The target was a SAV-6107-like HEPN domain-containing protein from Williamsia.

Its sequence: MTGTRTTTRRTATVDPRLALRARELLGRAEAMAAHAADSPEPTEQLRALYLAALRAAGAALVVGEKSTTRPRRGPVSAWARLPRALPELTTWATYFAGLSRLRADIELGVVRDVDPGTVQATRTRLVDFMDEVQAQVVAFEHGTRATAGHRPATLTELSAG

The starting minibinder: MTEEEKEKLRKKIEKEFEEEAKELIKSFKNLEKRFKKAMKKIDLKDPKNRKLRERLMKRIISDMKTVMSFLKSAFEDYEKQMKELE

Co-folded model of the target and the binder:
């Protein structure tokens, strides 16, 4: 007698529409990141990278946010929602919330120049964030959480790297 | 189970598969459009972003594989359910 016939056909029933929506958002984030350098201005490149981060956060929220009792009190920042939906992404949410403030200062004209090194650092962080969100989407597709094999980065680790 | 009950269930299974397959095909068509757009971007307008463009291409291919896997699973489920009815 062999065969372990569990209730799973690999995973619990997973809504493929949520997985594909998350992958679509993440694909748009990747495309926006890839096109960031089409602008010669570092401030425009940073804006594009930040918008790509927002799309990646959206993908994470699609697979991580429960719809049981979502408050409806108007717009709530993705960076405020993300730690509640996926606590392992809290340090990422903190980092990009800080970047959101820099982007706002650029729009107001308070910051006119952005160091190209800052743009490169942002690009590196965005790539790492998108990879982490990808892991969350894959875990959702298999009916598991990504935290088991993927420790959350600390703020120090994100800064160092 | 009566033959009438079997027929009603058979039609439900068929409709469920058709709806899921239609959504998956739409997703694949969207990925095809993105693939064509990414291929144009590889024309190297800005070499600083070449690595990000390679990541984009790899992601689109991965997403296509995932859609195909979901479609295959949907068809296998359909076949299994239909065999259980006759």
């Amino acid at each position: 007698m062999t065969g372990t016939r569990t209730t799973t056909r690999r995973t619990a029933t997973v809504d493929p529409r949520l997985a594909l929506r998350a992958r679509e958002l993440l694909g748009r984030a990747e495309a926006m990141a890839a096109h960031a350098a089409d602008s010669p201005e570092p401030t425009e490149q940073l804006r594009a990278l930040y918008l790509a981060a927002l799309r990646a956060a959206g993908a994470a929220l699609v697979v991580g946010e429960k719809s049981t009792t979502r408050p409806r009190r108007g717009p709530v920042s993705a960076w405020a929602r993300l730690p509640r939906a996926l606590p392992e992404l809290t340090t990422w949410a903190t980092y990009f919330a800080g970047l959101s403030r820099l982007r706002a200062d650029i729009e107001l004209g308070v910051v006119r120049d952005v160091d190209p090194g800052t743009v490169q650092a942002t690009r590196t962080r965005l790539v790492d964030f998108m990879d982490e969100v990808q892991a969350q989407v894959v875990a959702f597709e298999h009916g598991t959480r990504a935290t088991a094999g993927h420790r959350p980065a600390t703020l120090t680790e994100l800064s160092a790297g | 189970m009566t033959e009438e009950e079997k027929e009603k269930l058979r039609k439900k299974i068929e409709k469920e598969f058709e709806e899921e397959a239609k959504e998956l095909i739409k997703s694949f068509k969207n990925l095809e459009k993105r693939f064509k757009k990414a291929m144009k971007k590889i024309d190297l307008k800005d070499p600083k972003n070449r690595k990000l463009r390679e990541r984009l291409m790899k992601r689109i291919i991965s997403d296509m594989k995932t859609v195909m896997s979901f479609l295959k699973s949907a068809f296998e489920d359909y076949e299994k359910q239909m065999k259980e009815l006759e």

All structures and effects on binding were computed with a model, and none was measured.

The first round changed Ser27 to Gly in the binder's first helix, where the serine only grazed target Leu20. This variant far outperformed the start in silico and became the baseline. Gly27 still grazed Leu20, but the binder shifted: its Leu31 settled against target Arg23 and Glu24, and its Ala38 against target Ala31, while its second helix lost some packing. Removing the side chain may have let the first helix sit closer.

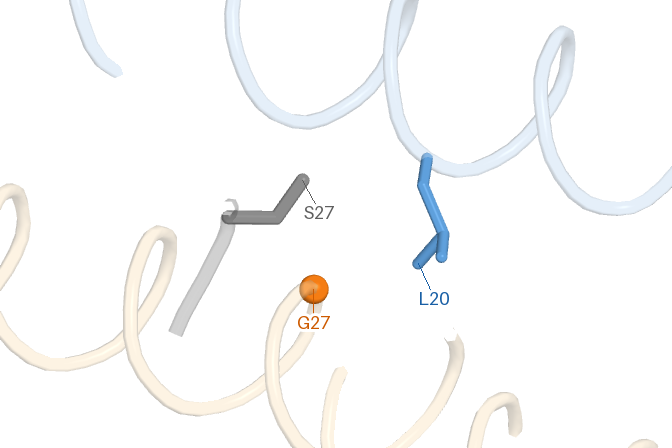
Ser27 to Gly beside target Leu20, with the old side chain in gray, the new residue in orange and the target in blue. These views use one predicted model apiece and draw its polar contacts as dashes; the description keeps to bonds found in a majority of the models.

Next came Leu9 to Glu, at a first-helix position with no lasting target contact. The replacement was predicted to be beneficial and was kept. Glu9 made no lasting contact either, and binder Phe70 lost its packing against target Glu141, so the contacts did not explain the gain.

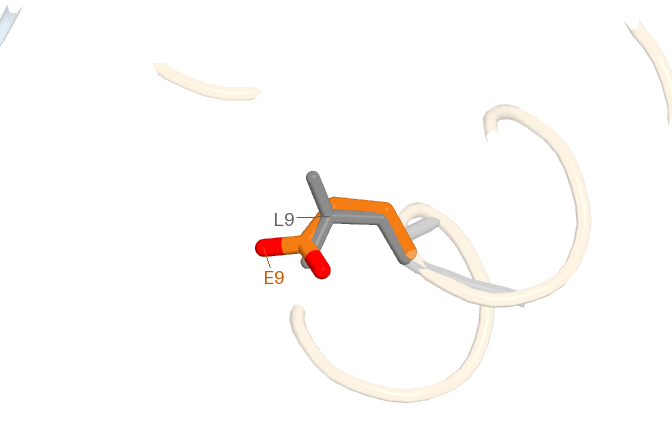
Leu9 to Glu, with the old binder laid onto the new pose and no target residue close enough to draw.

Round three combined Lys48 to Phe, Leu52 to Ile and Gln81 to Arg, all in the second helix. Lys48 had brushed target Arg123, Leu52 had rested on target Ala33 and Ala34, and Gln81 had no steady partner. The combination outperformed the baseline in silico, and all three were carried forward. In a shifted pose, Phe48 lay against target Ala33, Arg123 and Val127, and Ile52 against target Glu30 and Ala34, while Arg81 stayed free. Binder Asp46 also gained a salt bridge to target Arg123. An aromatic ring covering nonpolar surface was a plausible contributor, though no replacement was tested alone.

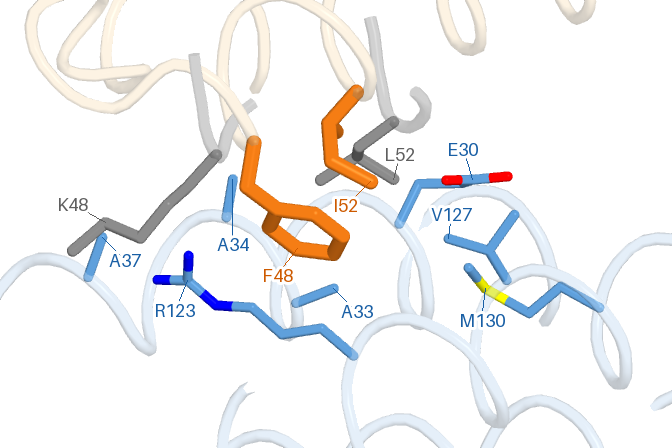
Lys48 to Phe and Leu52 to Ile among target Glu30, Ala33, Ala34, Arg123 and Val127.

Round four changed Arg55 to Tyr in the second helix, where the arginine formed salt bridges with target Glu30 and Asp131. The variant underperformed in silico and was dropped. Tyrosine hydrogen-bonded to Glu30 and lay against both acids and target Val127 and Met130, but the binder moved, its Leu24 leaving target Pro16 and its Leu31 leaving target Arg23 and Glu24. Extra packing apparently could not replace a positive charge between two acids.

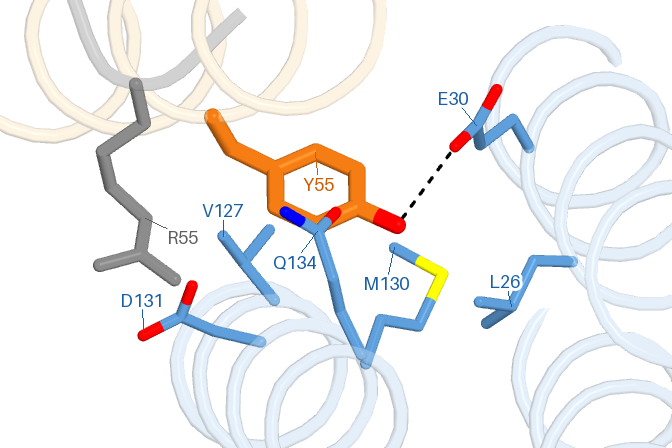
Arg55 to Tyr near target Glu30, Val127, Met130 and Asp131, with the old binder laid onto the new pose.

Round five brought Asp46 to Glu in the binder's loop, with Arg55 to Lys and Glu76 to Pro in its second helix. Asp46 had touched target Ala37 and paired with target Arg123, Arg55 had bridged the two acids, and Glu76 had no regular contact. Together they were predicted to be strongly deleterious, and the baseline stood. Glu46 preserved the loop's contacts, but Lys55 paired only with target Asp131. Losing the Glu30 bridge may have mattered, as may placing proline, a helix breaker, within a helix.

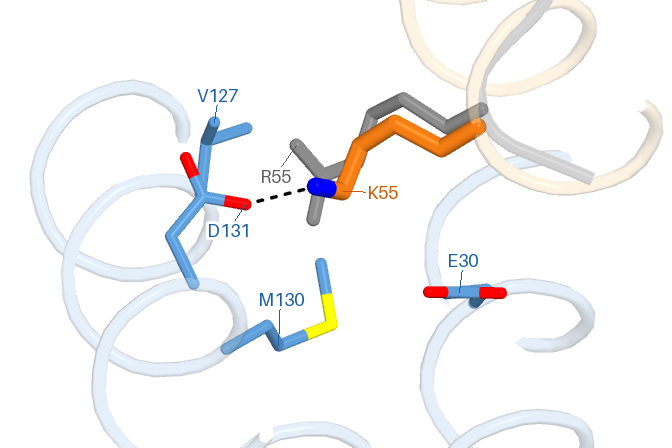
Arg55 to Lys beside target Glu30, Val127, Met130 and Asp131.

In round six, the replacements were Glu16 to Asp, Asp46 to Gly and Lys51 to Leu. Glu16, in the first helix, had no stable partner, Asp46 held target Ala37 and Arg123, and Lys51, in the second helix, skimmed target Val127. This design underperformed by a wide margin in silico and was discarded. None of the new residues held a steady contact, and binder Leu24 and Leu31 again lost packing as the pose moved. The missing salt bridge and a more flexible loop were plausible causes, though the three effects could not be separated.

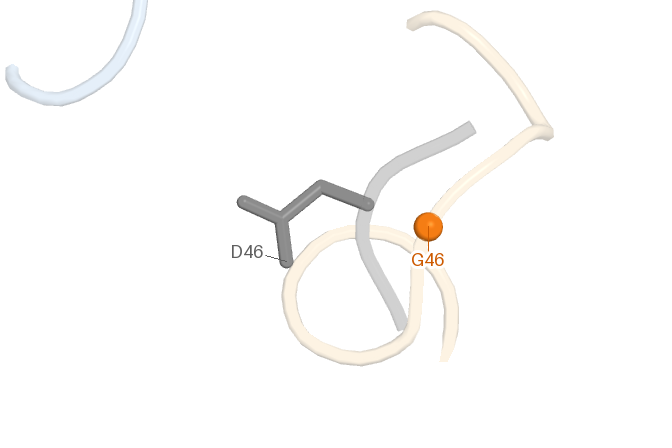
Asp46 to Gly, with the old binder superimposed on the new pose and no target residue within drawing range.

Round seven took Arg81 to Tyr, late in the second helix, where the arginine had no persistent target contact. The predicted effect was neutral, so arginine stayed. Tyrosine only brushed target Arg9, probably too lightly to matter.

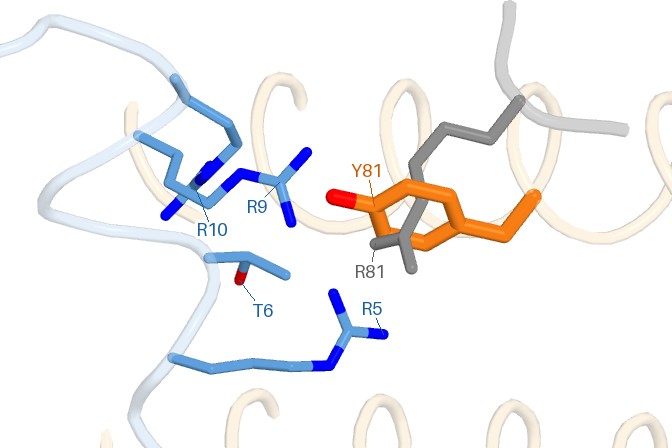
Arg81 to Tyr near target Arg5, Thr6, Arg9 and Arg10.

Then came Arg59 to Val. This second-helix arginine lay against target Leu26, formed a salt bridge with target Glu30 and hydrogen-bonded to target Gln134. The replacement was predicted to be severely deleterious and was not kept. The model could not place the binder with confidence, leaving no new contacts to interpret. A short, uncharged valine presumably offered neither the reach nor the polar chemistry that this site favored.

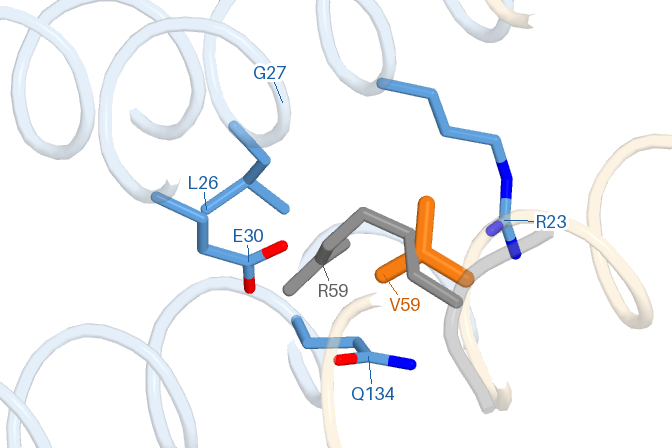
Arg59 to Val with target Arg23, Leu26, Gly27, Glu30 and Gln134.

Round nine changed Ser62 to Gln, one turn along the helix, where serine hydrogen-bonded to target Arg23 and Gln134. In silico, the variant roughly matched the baseline, which was retained. Glutamine merely grazed Arg23, and binder Thr66 lost its hydrogen bond to target Glu141. These bonds seemed to add little, perhaps because water can satisfy the same groups.

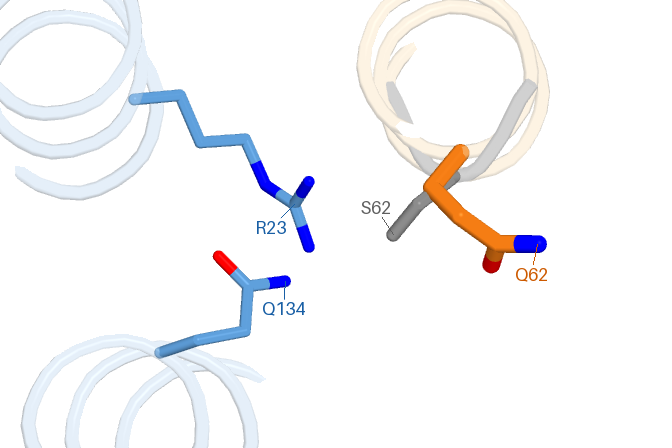
Ser62 to Gln beside target Arg23 and Gln134.

In round ten, the replacement was Phe70 to Tyr, at a second-helix ring nestled among target Val14, Pro16, Ala19 and Glu141. It greatly underperformed in silico and was set aside. Tyrosine kept only Pro16, the binder shifted, and its Leu24 and Leu31 lost their packing. The added hydroxyl probably fitted poorly in this largely nonpolar site, through either bulk or polarity.

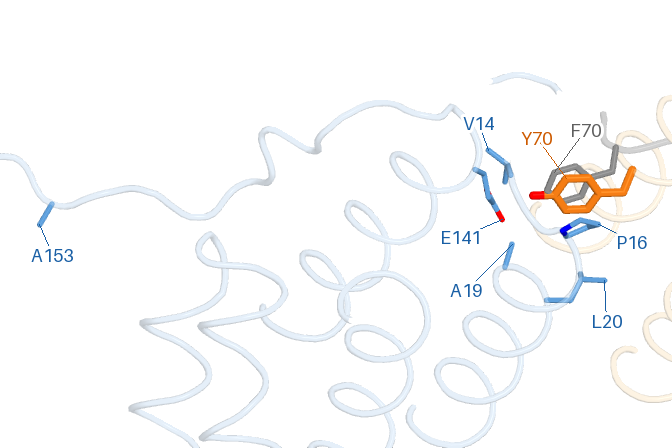
Phe70 to Tyr among target Val14, Pro16, Ala19, Leu20 and Glu141.

Round eleven tried Glu16 to Asn, where the first-helix glutamate had no enduring target contact. It was predicted to be neutral and was not adopted. Asparagine found no partner either, suggesting that the charge here mattered little.

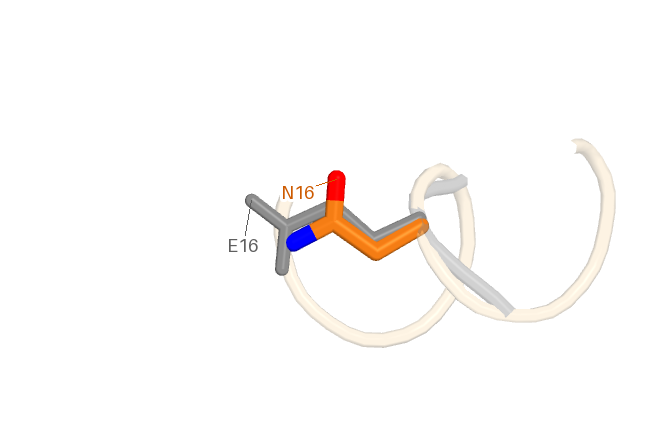
Glu16 to Asn, with the old binder overlaid on the new pose and no target residue near enough to show.

Phe17 to Leu followed, at the neighboring binder position, which also lacked a steady target contact. The variant performed about level with the baseline in silico, and phenylalanine remained. Leucine likewise left the target alone and may have preserved enough hydrophobic character for the binder's own fold.

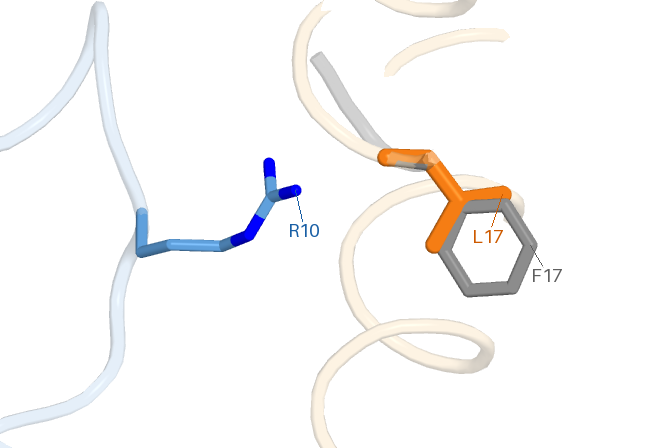
Phe17 to Leu with target Arg10.

Round thirteen tested Asp46 to Glu by itself, at the loop residue that met target Ala37 and Arg123. The prediction was neutral, and the baseline kept aspartate. Glutamate maintained both the packing and the salt bridge, so either acid seemed to serve. This pointed to Lys55, Pro76 or both as the likelier source of the loss in round five.

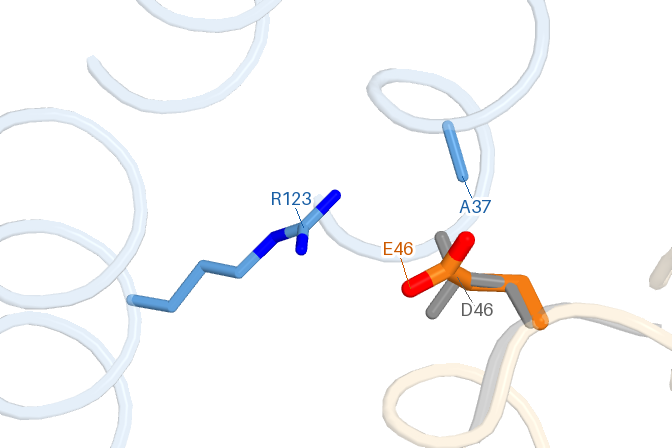
Asp46 to Glu beside target Ala37 and Arg123.

Round fourteen joined Glu20 to Ile in the first helix with Leu56 to Gln and Arg59 to Leu in the second. Glu20 had skimmed target Arg10, Leu56 had leaned on target Glu30, and Arg59 had engaged target Leu26, Glu30 and Gln134. The set was predicted to be highly deleterious and was rejected. Ile20 reached target Pro16 and Gln56 still touched Glu30, but Leu59 kept only Leu26, and the shifted binder lost its Leu24 and Leu31 contacts. As with valine, losing the polar interactions of Arg59 was a likely cause, although the other replacements may have contributed.

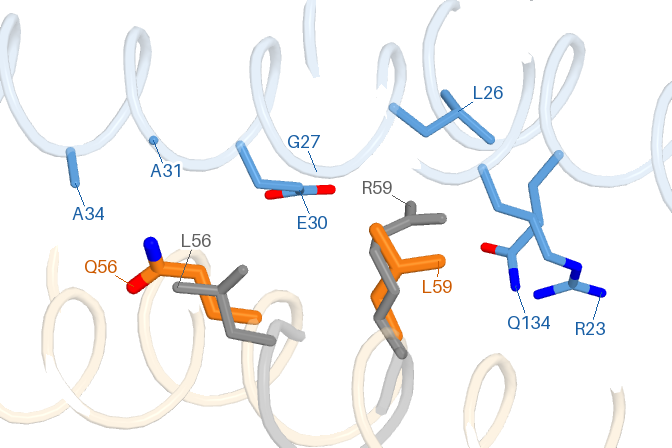
Arg59 to Leu and Leu56 to Gln near target Leu26, Gly27, Glu30, Ala31 and Gln134.

Round fifteen combined Glu23 to Gln, Asp46 to Glu and Arg55 to Met. Glu23, in the first helix, had lightly touched target Arg17, Asp46 had met target Ala37 and Arg123, and Arg55 had paired with target Glu30 and Asp131. In silico, the design underperformed heavily, leaving the baseline unchanged. Gln23 had no steady partner, Glu46 kept only its salt bridge, and Met55 rested on target Glu30 and Met130. The pose moved, again at the expense of binder Leu24 and Leu31. Since Glu46 alone had been neutral, suspicion fell mainly on the lost charge at position 55, without excluding Gln23.

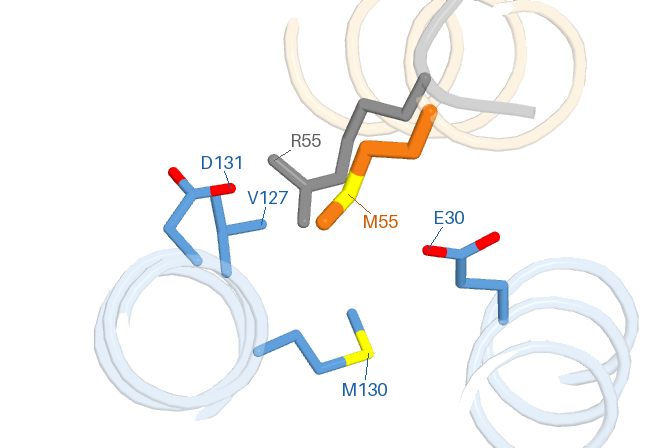
Arg55 to Met beside target Glu30, Val127, Met130 and Asp131.

The best design overall carried Ser27 to Gly, Leu9 to Glu, Lys48 to Phe, Leu52 to Ile and Gln81 to Arg. It far outperformed the start in silico, and its interface was predicted with confidence.

Its sequence: MTEEEKEKERKKIEKEFEEEAKELIKGFKNLEKRFKKAMKKIDLKDPFNRKIRERLMKRIISDMKTVMSFLKSAFEDYEKRMKELE

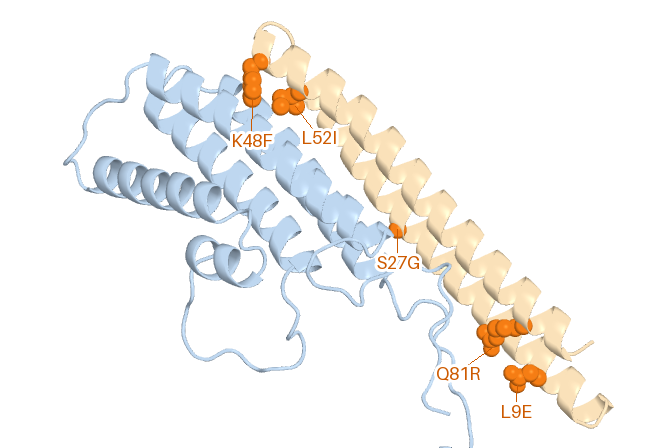
The whole final complex, with the target in pale blue, the binder in pale orange and side chains that differ from the start as orange spheres.

So what did this target want from a binder? The predictions favored arginines at binder positions 55 and 59, facing the patch formed by target Glu30, Asp131 and Gln134. Every design that replaced either underperformed in silico, even one with lysine at 55, although that one carried other replacements. On one side of these arginines, the predictions favored Phe70 against target Val14, Pro16 and Ala19. On the other, they favored a combination that placed hydrophobic Phe48 and Ile52 near target Ala33, Ala34 and Val127, with an acid of either length at binder position 46 to meet target Arg123.

In the first helix, the predictions preferred glycine to serine at position 27, along with a pose that seated binder Leu24 on target Pro16 and binder Leu31 on target Arg23 and Glu24. They also preferred glutamate at position 9, for no evident reason. Binder Arg34 and Asp63 formed modelled salt bridges with target Glu24 and Arg23, respectively, but were never varied, while binder positions 16, 17, 62 and 81 tolerated the single replacements tried. The predictions argued against uncharged residues at binder positions 55 and 59, a hydroxyl on the ring at 70 and, less certainly, glycine at 46 or proline within the second helix.